Designing a nanobody against ribonuclease P protein

Target, the ribonuclease P protein component from Legionellales: MLDNYCFKRSSRLLNRPSFQAVFQAKKKRFGGCFVIYSQQNQLNHPRIGIILSKKQVRLACDRNRLRRIIRESFRHHRANLPNSDFVLVGLHRMQQLTSKEIVQCIEKQWQYFQKSCVNLP

Starting nanobody: DVQLVESGGGSVQAGGSLRLSCAASGRTDNIVFRAWFRQAPGKEREFVVAIFGDGDLTSYADSVKGRFTISVDNAKDTVYLQMNSLKPEDTAVYYCAADIVDEEEKRVKDYWGLGTQVTVSS

Backbone model:
Amino acid sequence: MLDNYCFKRSSRLLNRPSFQAVFQAKKKRFGGCFVIYSQQNQLNHPRIGIILSKKQVRLACDRNRLRRIIRESFRHHRANLPNSDFVLVGLHRMQQLTSKEIVQCIEKQWQYFQKSCVNLP
Amino acid sequence: DVQLVESGGGSVQAGGSLRLSCAASGRTDNIVFRAWFRQAPGKEREFVVAIFGDGDLTSYADSVKGRFTISVDNAKDTVYLQMNSLKPEDTAVYYCAADIVDEEEKRVKDYWGLGTQVTVSS
């Protein structure tokens, strides 16, 4: 079975990573305008959860736009990412940056995780 | 610098309720999440619950789901843990924890309170 269903599973981001497992894995990185937590999962693909609060990004339309930008960047890189659960938490500065600047910050994180995957089977 | 102070612990009979509070003071602008952990005598510290943002996501340990509820008051930088239907196995020191970003050091730092004792008698 060729694998349209793999994309459907990864697009079901509402099956969020267990925060207990991600939090306890203690991989966490400051990304300038967000924090990203990661933990290896037992799946054959990465997953992402995105947290943008009213305190950090006041307007709902901005939160929805930012979630879309982050998800699209994730989809673009997912084939090269480790099989990890990622949780991205937006910080106050995120509402002060352009979409391009936010994408640049996210892209640096994907590059980091891709290099870490090379060092581990 | 950030300080976390727990309160609300005490003794209660099985089936009873307690409400814990954890007040954060200092540089609290970049709180990523807040959580409760607990440690029973002779056991390792275990996760109880975490809350991100304004409650956008909560995650409960299986042993407390349906009995414990976390909430946040961002105006007071305080998180609450409502503990209902308490059992003797809930007896522990409860610790408040938070991850907070230090933008100058470009790091996420973990902060812990000193803990508050909860004792549940059978």
């Amino acid at each position: 079975m060729l694998d349209n269903y793999c994309f459907k599973r990864s697009s079901r981001l509402l099956n969020r990573p267990s925060f207990q497992a991600v939090f306890q894995a203690k991989k966490k990185r400051f990304g300038g305008c967000f924090v990203i937590y990661s933990q290896q999962n037992q799946l054959n693909h990465p997953r992402i959860g995105i947290i943008l609060s009213k305190k950090q990004v006041r307007l709902a339309c901005d939160r929805n736009r930012l979630r879309r930008i982050i998800r699209e960047s994730f989809r673009h890189h997912r084939a090269n990412l480790p099989n990890s659960d990622f949780v991205l938490v937006g910080l106050h500065r995120m509402q002060q940056l352009t979409s391009k600047e936010i994408v640049q910050c996210i892209e640096k994180q994907w590059q980091y995780f891709q290099k870490s995957c090379v060092n581990l089977p | 610098d950030v300080q976390l102070v727990e309160s609300g612990g005490g003794s209660v009979q099985a089936g009873g309720s307690l409400r814990l509070s954890c007040a954060a003071s200092g540089r609290t602008d970049n709180i990523v999440f807040r959580a409760w952990f607990r440690q029973a005598p002779g056991k390792e510290r275990e996760f109880v619950v975490a809350i991100f943002g304004d409650g956008d996501l909560t995650s409960y340990a299986d042993s407390v789901k349906g009995r414990f509820t976390i909430s946040v008051d961002n105006a007071k930088d305080t998180v609450y843990l409502q503990m209902n239907s308490l059992k003797p196995e809930d007896t522990a020191v409860y610790y408040c924890a938070a991850d907070i970003v230090d933008e100058e050091e470009k790091r996420v730092k973990d902060y812990w309170g000193l803990g508050t004792q909860v004792t549940v008698s059978s």

The site combines a helix (target Phe19, Gln20, Phe23), strands (target Lys28, Phe30, Val35, Tyr37, Ile51, Val89) and a loop around target Lys55. Initially, the binder's CDR1 and CDR2 meet mostly hydrophobic side chains, while Asp99 and Asp110 in CDR3 form salt bridges with target Lys28. Numbering is sequential along each chain, not an antibody scheme.

All structures and binding changes here come from computation, not experiment. Each mutant is built from, and compared with, the working design, meaning the best nanobody so far.

1. Q: What does Phe33Leu/Asp54Glu/Glu103Val/Val108Glu do?

A: It is predicted to diminish binding. Leu33 keeps target Phe23 and Tyr37, and Glu54 hydrogen-bonds to the backbone of target Lys55. However, Val103 drops a faint contact with target Phe30, and Glu108 loses target Val35. Losing hydrophobic contact may matter, but no single substitution can be blamed.

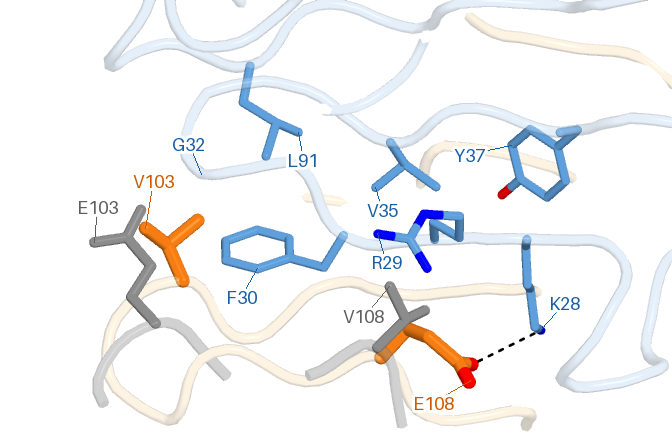
Val108Glu and Glu103Val near target Lys28, Phe30 and Val35, with old side chains gray, new ones orange and target residues blue. The close-ups each come from a single predicted structure, whose polar contacts are dashed; only those that persist from model to model count as bonds in the text.

2. Q: How does Val32Met fare?

A: This mutant is a poorer predicted binder. In CDR1, methionine keeps target Val35 and Val89 and reaches Leu91, but gives up Tyr37. A flexible chain may fit this hydrophobic patch less snugly.

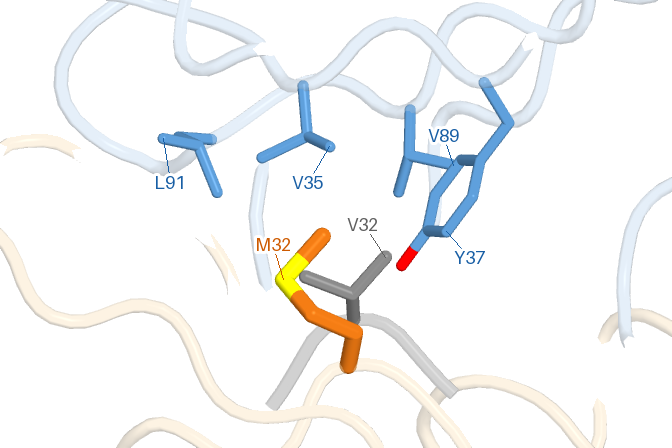
Val32Met with target Val35, Tyr37, Val89 and Leu91.

3. Q: What about Ile31Leu?

A: The substitution is predicted to destabilize the complex. Both isomers only graze target Gln56 from CDR1, so the contacts do not explain the loss.

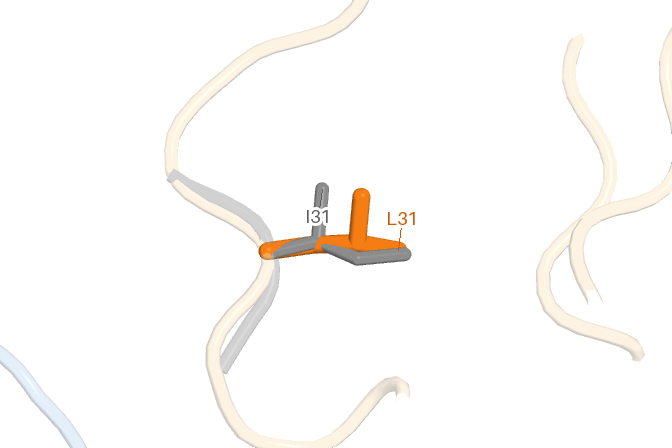
Ile31Leu, with no target residue close enough to draw.

4. Q: What follows from Asn30Asp/Ile31Thr/Lys109Tyr/Asp110Gln?

A: The set is predicted to be severely damaging. Asp30 and Thr31 make no lasting contact, and the nanobody repositions. Tyr109 gains target Phe23, but neutral Gln110 cannot keep the salt bridge to target Lys28, a plausible but untested cause.

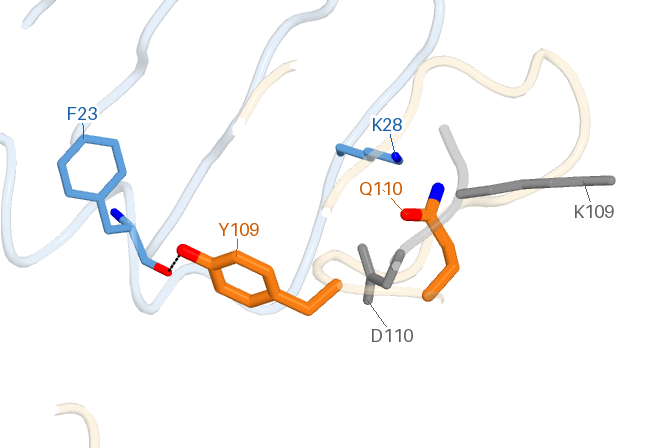
Asp110Gln and Lys109Tyr with target Phe23 and Lys28.

5. Q: How does Thr28Tyr/Phe52Tyr/Asp56Gly/Arg107Leu compare?

A: Predicted binding diminishes. In CDR2, Tyr52 hydrogen-bonds to the backbone of target Gly90 but leaves Phe19 and Ile51, while Gly56 loses target Ser53. Positions 28 and 107 remain peripheral. The added hydroxyl may draw the ring off its hydrophobic partners, though it is not tested alone.

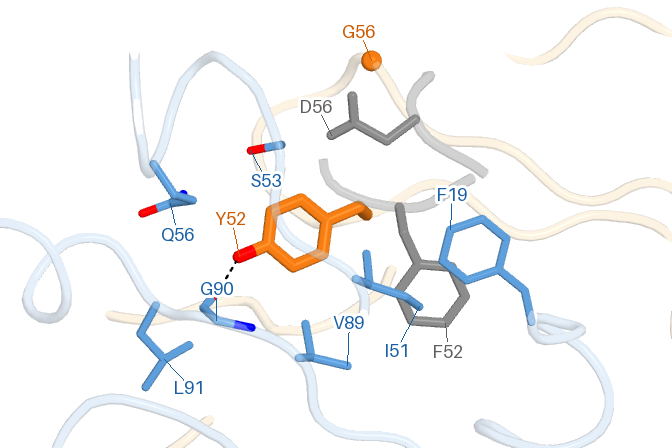
Phe52Tyr and Asp56Gly near target Phe19, Ile51, Ser53 and Gly90.

6. Q: What happens with Gly53Tyr?

A: It is predicted to be tolerated, with no real gain, and is not kept. This CDR2 position trades a glancing contact with target Ser53 for one with Lys55, so the ring apparently finds little to hold.

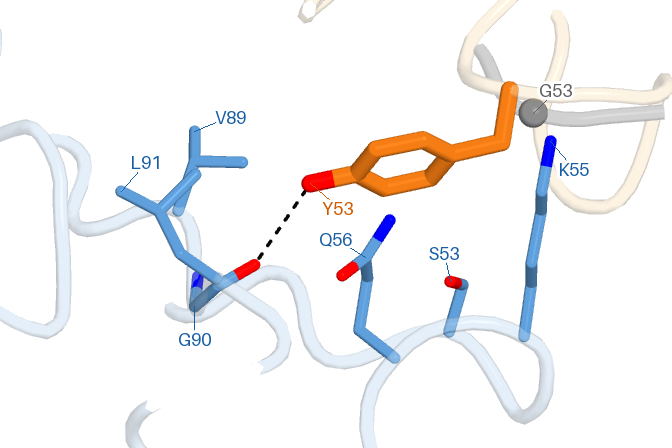
Gly53Tyr near target Ser53 and Lys55, with the old binder overlaid on the new pose.

7. Q: What does Asp54Tyr/Leu57Phe/Lys106Arg/Asp110Glu do?

A: It is predicted to boost binding and becomes the working design. Tyr54 adds target Gln56 to its Lys55 contact. The others keep their chemical character and their partners: Phe57 lies against target Ile51, Arg106 against target Phe30, and Glu110 pairs with target Lys28. This mutant alone cannot apportion the credit.

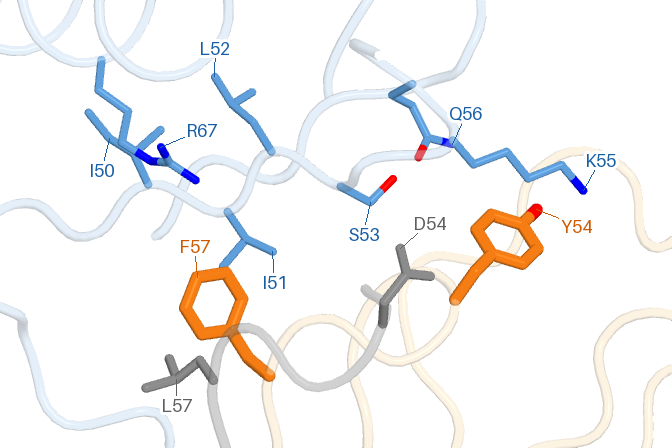
Leu57Phe and Asp54Tyr near target Ile51, Lys55 and Gln56.

8. Q: And Glu103Tyr?

A: Predicted binding is essentially unchanged, so Glu103 stays. The new CDR3 ring rests on target Phe30, which glutamate only brushes, yet the fuller contact brings no clear benefit.

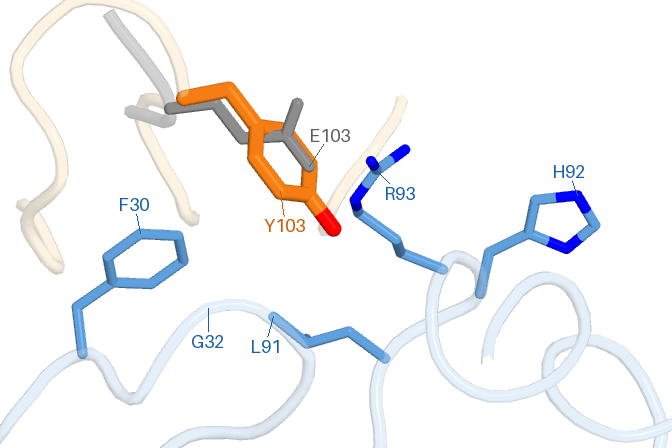
Glu103Tyr near target Phe30, Leu91 and Arg93.

9. Q: How does Val108Tyr fare?

A: It yields a poorer predicted binder. Tyrosine keeps target Lys28 and Val35, adds Phe30 and hydrogen-bonds to Lys28. These gains do not explain the result; perhaps this CDR3 position accommodates a compact hydrophobic side chain more easily.

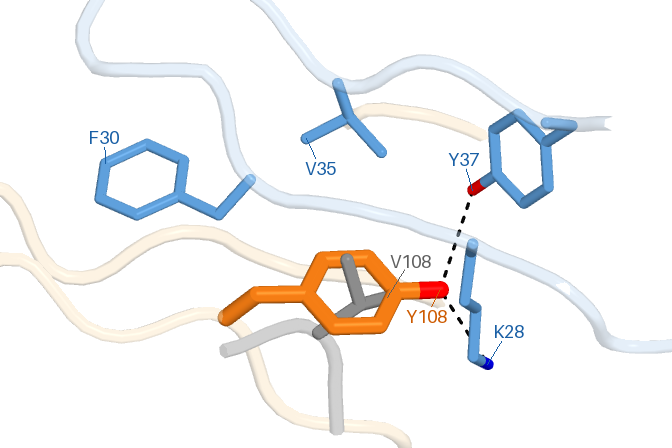
Val108Tyr with target Lys28, Phe30 and Val35.

10. Q: What comes of Asp56Tyr?

A: The change is predicted to be neutral and is not adopted. Tyrosine exchanges a hydrogen bond to the backbone of target Lys54 for one to Arg67. It also reaches target Ile51, which binder Phe57 loses, so gains and losses may cancel.

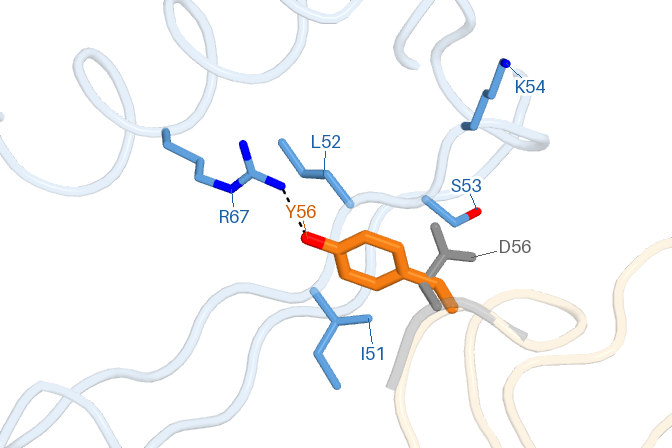
Asp56Tyr with target Ile51, Ser53, Lys54 and Arg67.

11. Q: What about Tyr54Phe?

A: It is predicted to be tolerated, leaving the working design as it is. Phenylalanine retains target Lys55 but not Gln56, suggesting that the hydroxyl and the Gln56 contact contribute little.

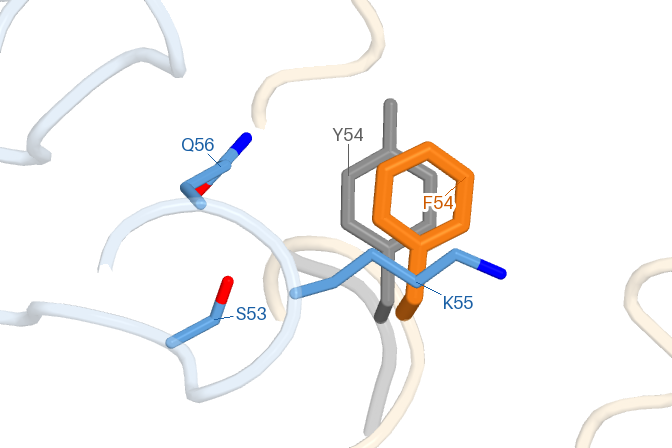
Tyr54Phe with target Ser53, Lys55 and Gln56.

12. Q: What does Tyr54Asp do?

A: Restoring aspartate is predicted to be advantageous, and it is carried forward. Contact actually shrinks to a light touch on target Lys55. A negative charge may suit this loop, with target Lys54 and Lys55, better than either ring. The gain in mutant 7 thus seems to come from its other substitutions.

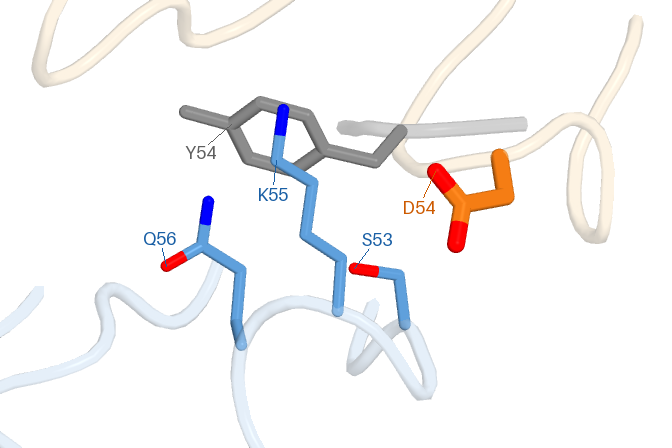
Tyr54Asp with target Ser53, Lys55 and Gln56.

13. Q: How does Phe57Leu compare?

A: This reversion is predicted to diminish binding, so Phe57 stays. Leucine touches target Phe19 as well as Ile51, but the broader aromatic ring may cover the surface better. That supports a share of the credit for Phe57 in mutant 7.

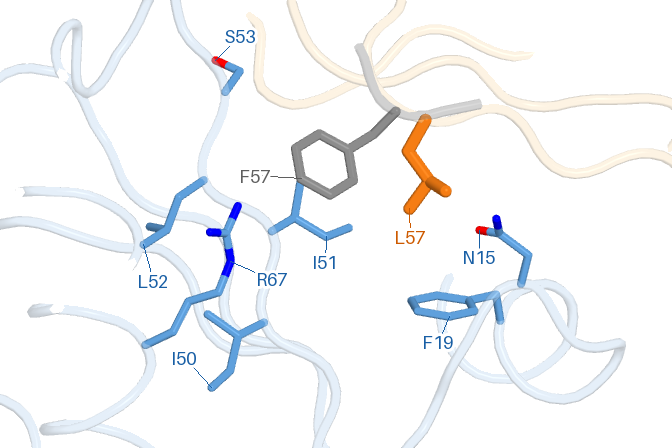
Phe57Leu near target Phe19 and Ile51.

14. Q: What follows from Ala35Ile/Phe52Pro/Arg106Lys/Arg107Tyr?

A: Together they are predicted to destabilize the complex greatly. Ile35 gains target Phe23, and positions 106 and 107 keep their contacts, but Pro52 loses target Val89. Binder Asp56 also releases target Ser53 and Lys54. Proline may distort CDR2, although its effect is not isolated.

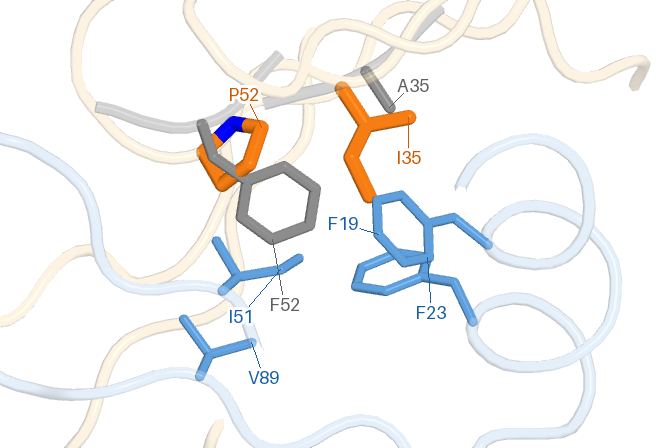
Phe52Pro and Ala35Ile with target Phe19, Phe23, Ile51 and Val89.

15. Q: What happens with Glu103Arg?

A: Predicted binding holds about level, and the substitution is set aside. Arginine only skims target Phe30, Gly32 and Arg93. With glutamate, tyrosine and arginine performing alike, this position appears to lie at the rim.

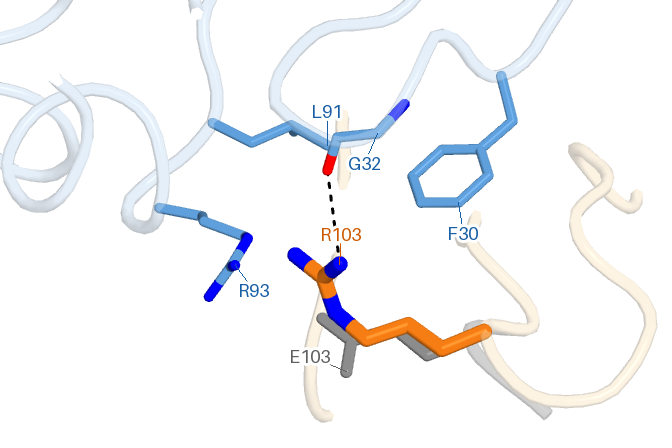
Glu103Arg with target Phe30, Gly32 and Arg93.

16. Q: How does Val32Phe fare?

A: The mutant is a better predicted binder and becomes the working design. Phenylalanine lets go of target Val89 but spans Val35, Tyr37 and Leu91. Unlike methionine, it keeps Tyr37, and its rigid ring may fill the patch better. The binder's framework also gains backbone hydrogen bonds to target Gln24, while binder Phe33 loses target Tyr37.

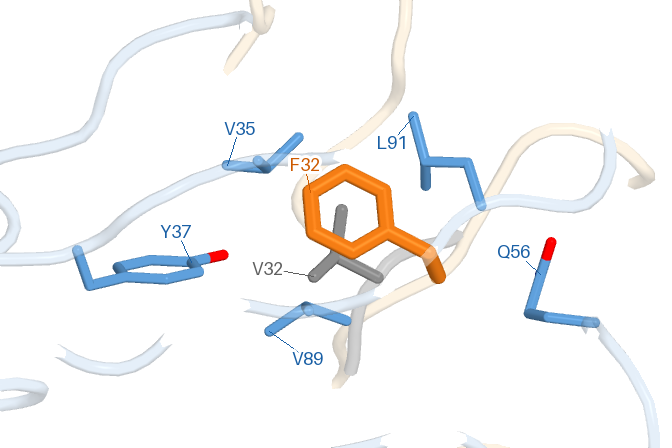
Val32Phe with target Val35, Tyr37, Val89 and Leu91.

17. Q: What does Ile31His/Phe57Trp/Glu103Asp/Val108Gly do?

A: Predicted binding diminishes sharply. His31 meets target Gln56, Trp57 keeps target Phe19 and Ile51, and Asp103 stays clear. Gly108 loses target Phe30 and Val35, and the nanobody settles differently, with its Phe32 leaving target Val35 and Tyr37. Removing the valine is one possible cause among four.

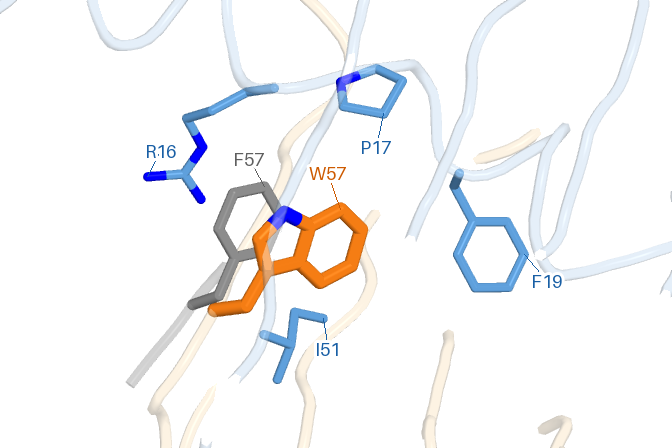
Phe57Trp near target Phe19 and Ile51, with the old binder overlaid on the new pose.

18. Q: What comes of Asp56Tyr in the current working design?

A: Here it is predicted to be highly damaging. Tyrosine again trades the backbone hydrogen bond with target Lys54 for a bond to Arg67, and adds one to the backbone of target Leu52. The contacts do not explain the size of the loss. Since mutant 10, the binder has acquired Asp54 and Phe32, so tolerance apparently depends on context.

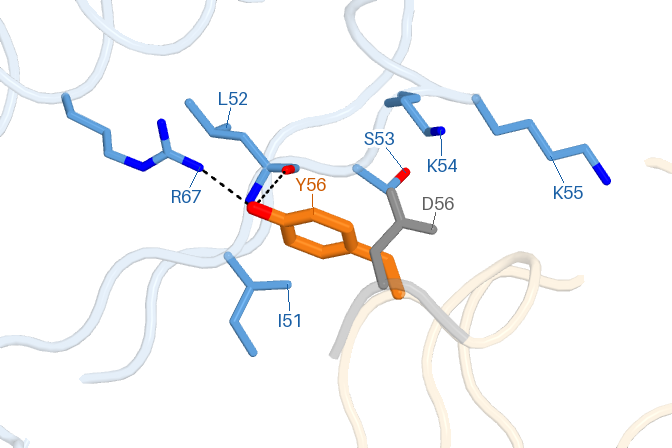
Asp56Tyr with target Leu52, Ser53, Lys54 and Arg67.

The best design overall is mutant 16, which differs from the start by Val32Phe/Leu57Phe/Lys106Arg/Asp110Glu. It is a far better predicted binder, with a confidently modelled interface.

Final nanobody: DVQLVESGGGSVQAGGSLRLSCAASGRTDNIFFRAWFRQAPGKEREFVVAIFGDGDFTSYADSVKGRFTISVDNAKDTVYLQMNSLKPEDTAVYYCAADIVDEEERRVKEYWGLGTQVTVSS

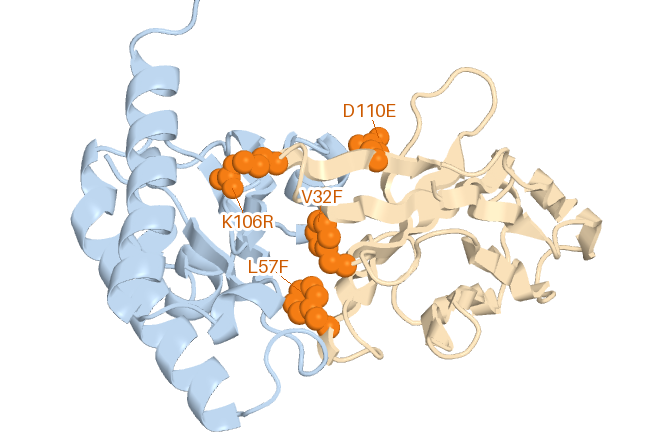
The final complex, with the target pale blue, the binder pale orange and side chains that differ from the start as orange spheres.

What does this target want from a binder? The predictions favor aromatic rings on its hydrophobic face: binder Phe32 against target Val35, Tyr37 and Leu91, and binder Phe57 against target Phe19 and Ile51. Binder Phe33, Phe47 and Phe52 cover target Phe23, with Phe52 also reaching Ile51 and Val89, though none is tested alone.

Around target Lys28, the favored design has acidic residues at binder positions 99 and 110, with compact Val108 alongside and Val101 and Arg106 against target Phe30. Beside the target's Lys54 and Lys55 loop, the predictions favor aspartate at binder positions 54 and 56. Positions 53 and 103 appear permissive.

They argue against leucine at binder position 31 or 57, methionine at 32, rings at 54, and tyrosine at 56 or 108. Less certainly, because these changes came in groups, they also argue against replacing Phe52, removing the charge at 110 or stripping the side chain from 108.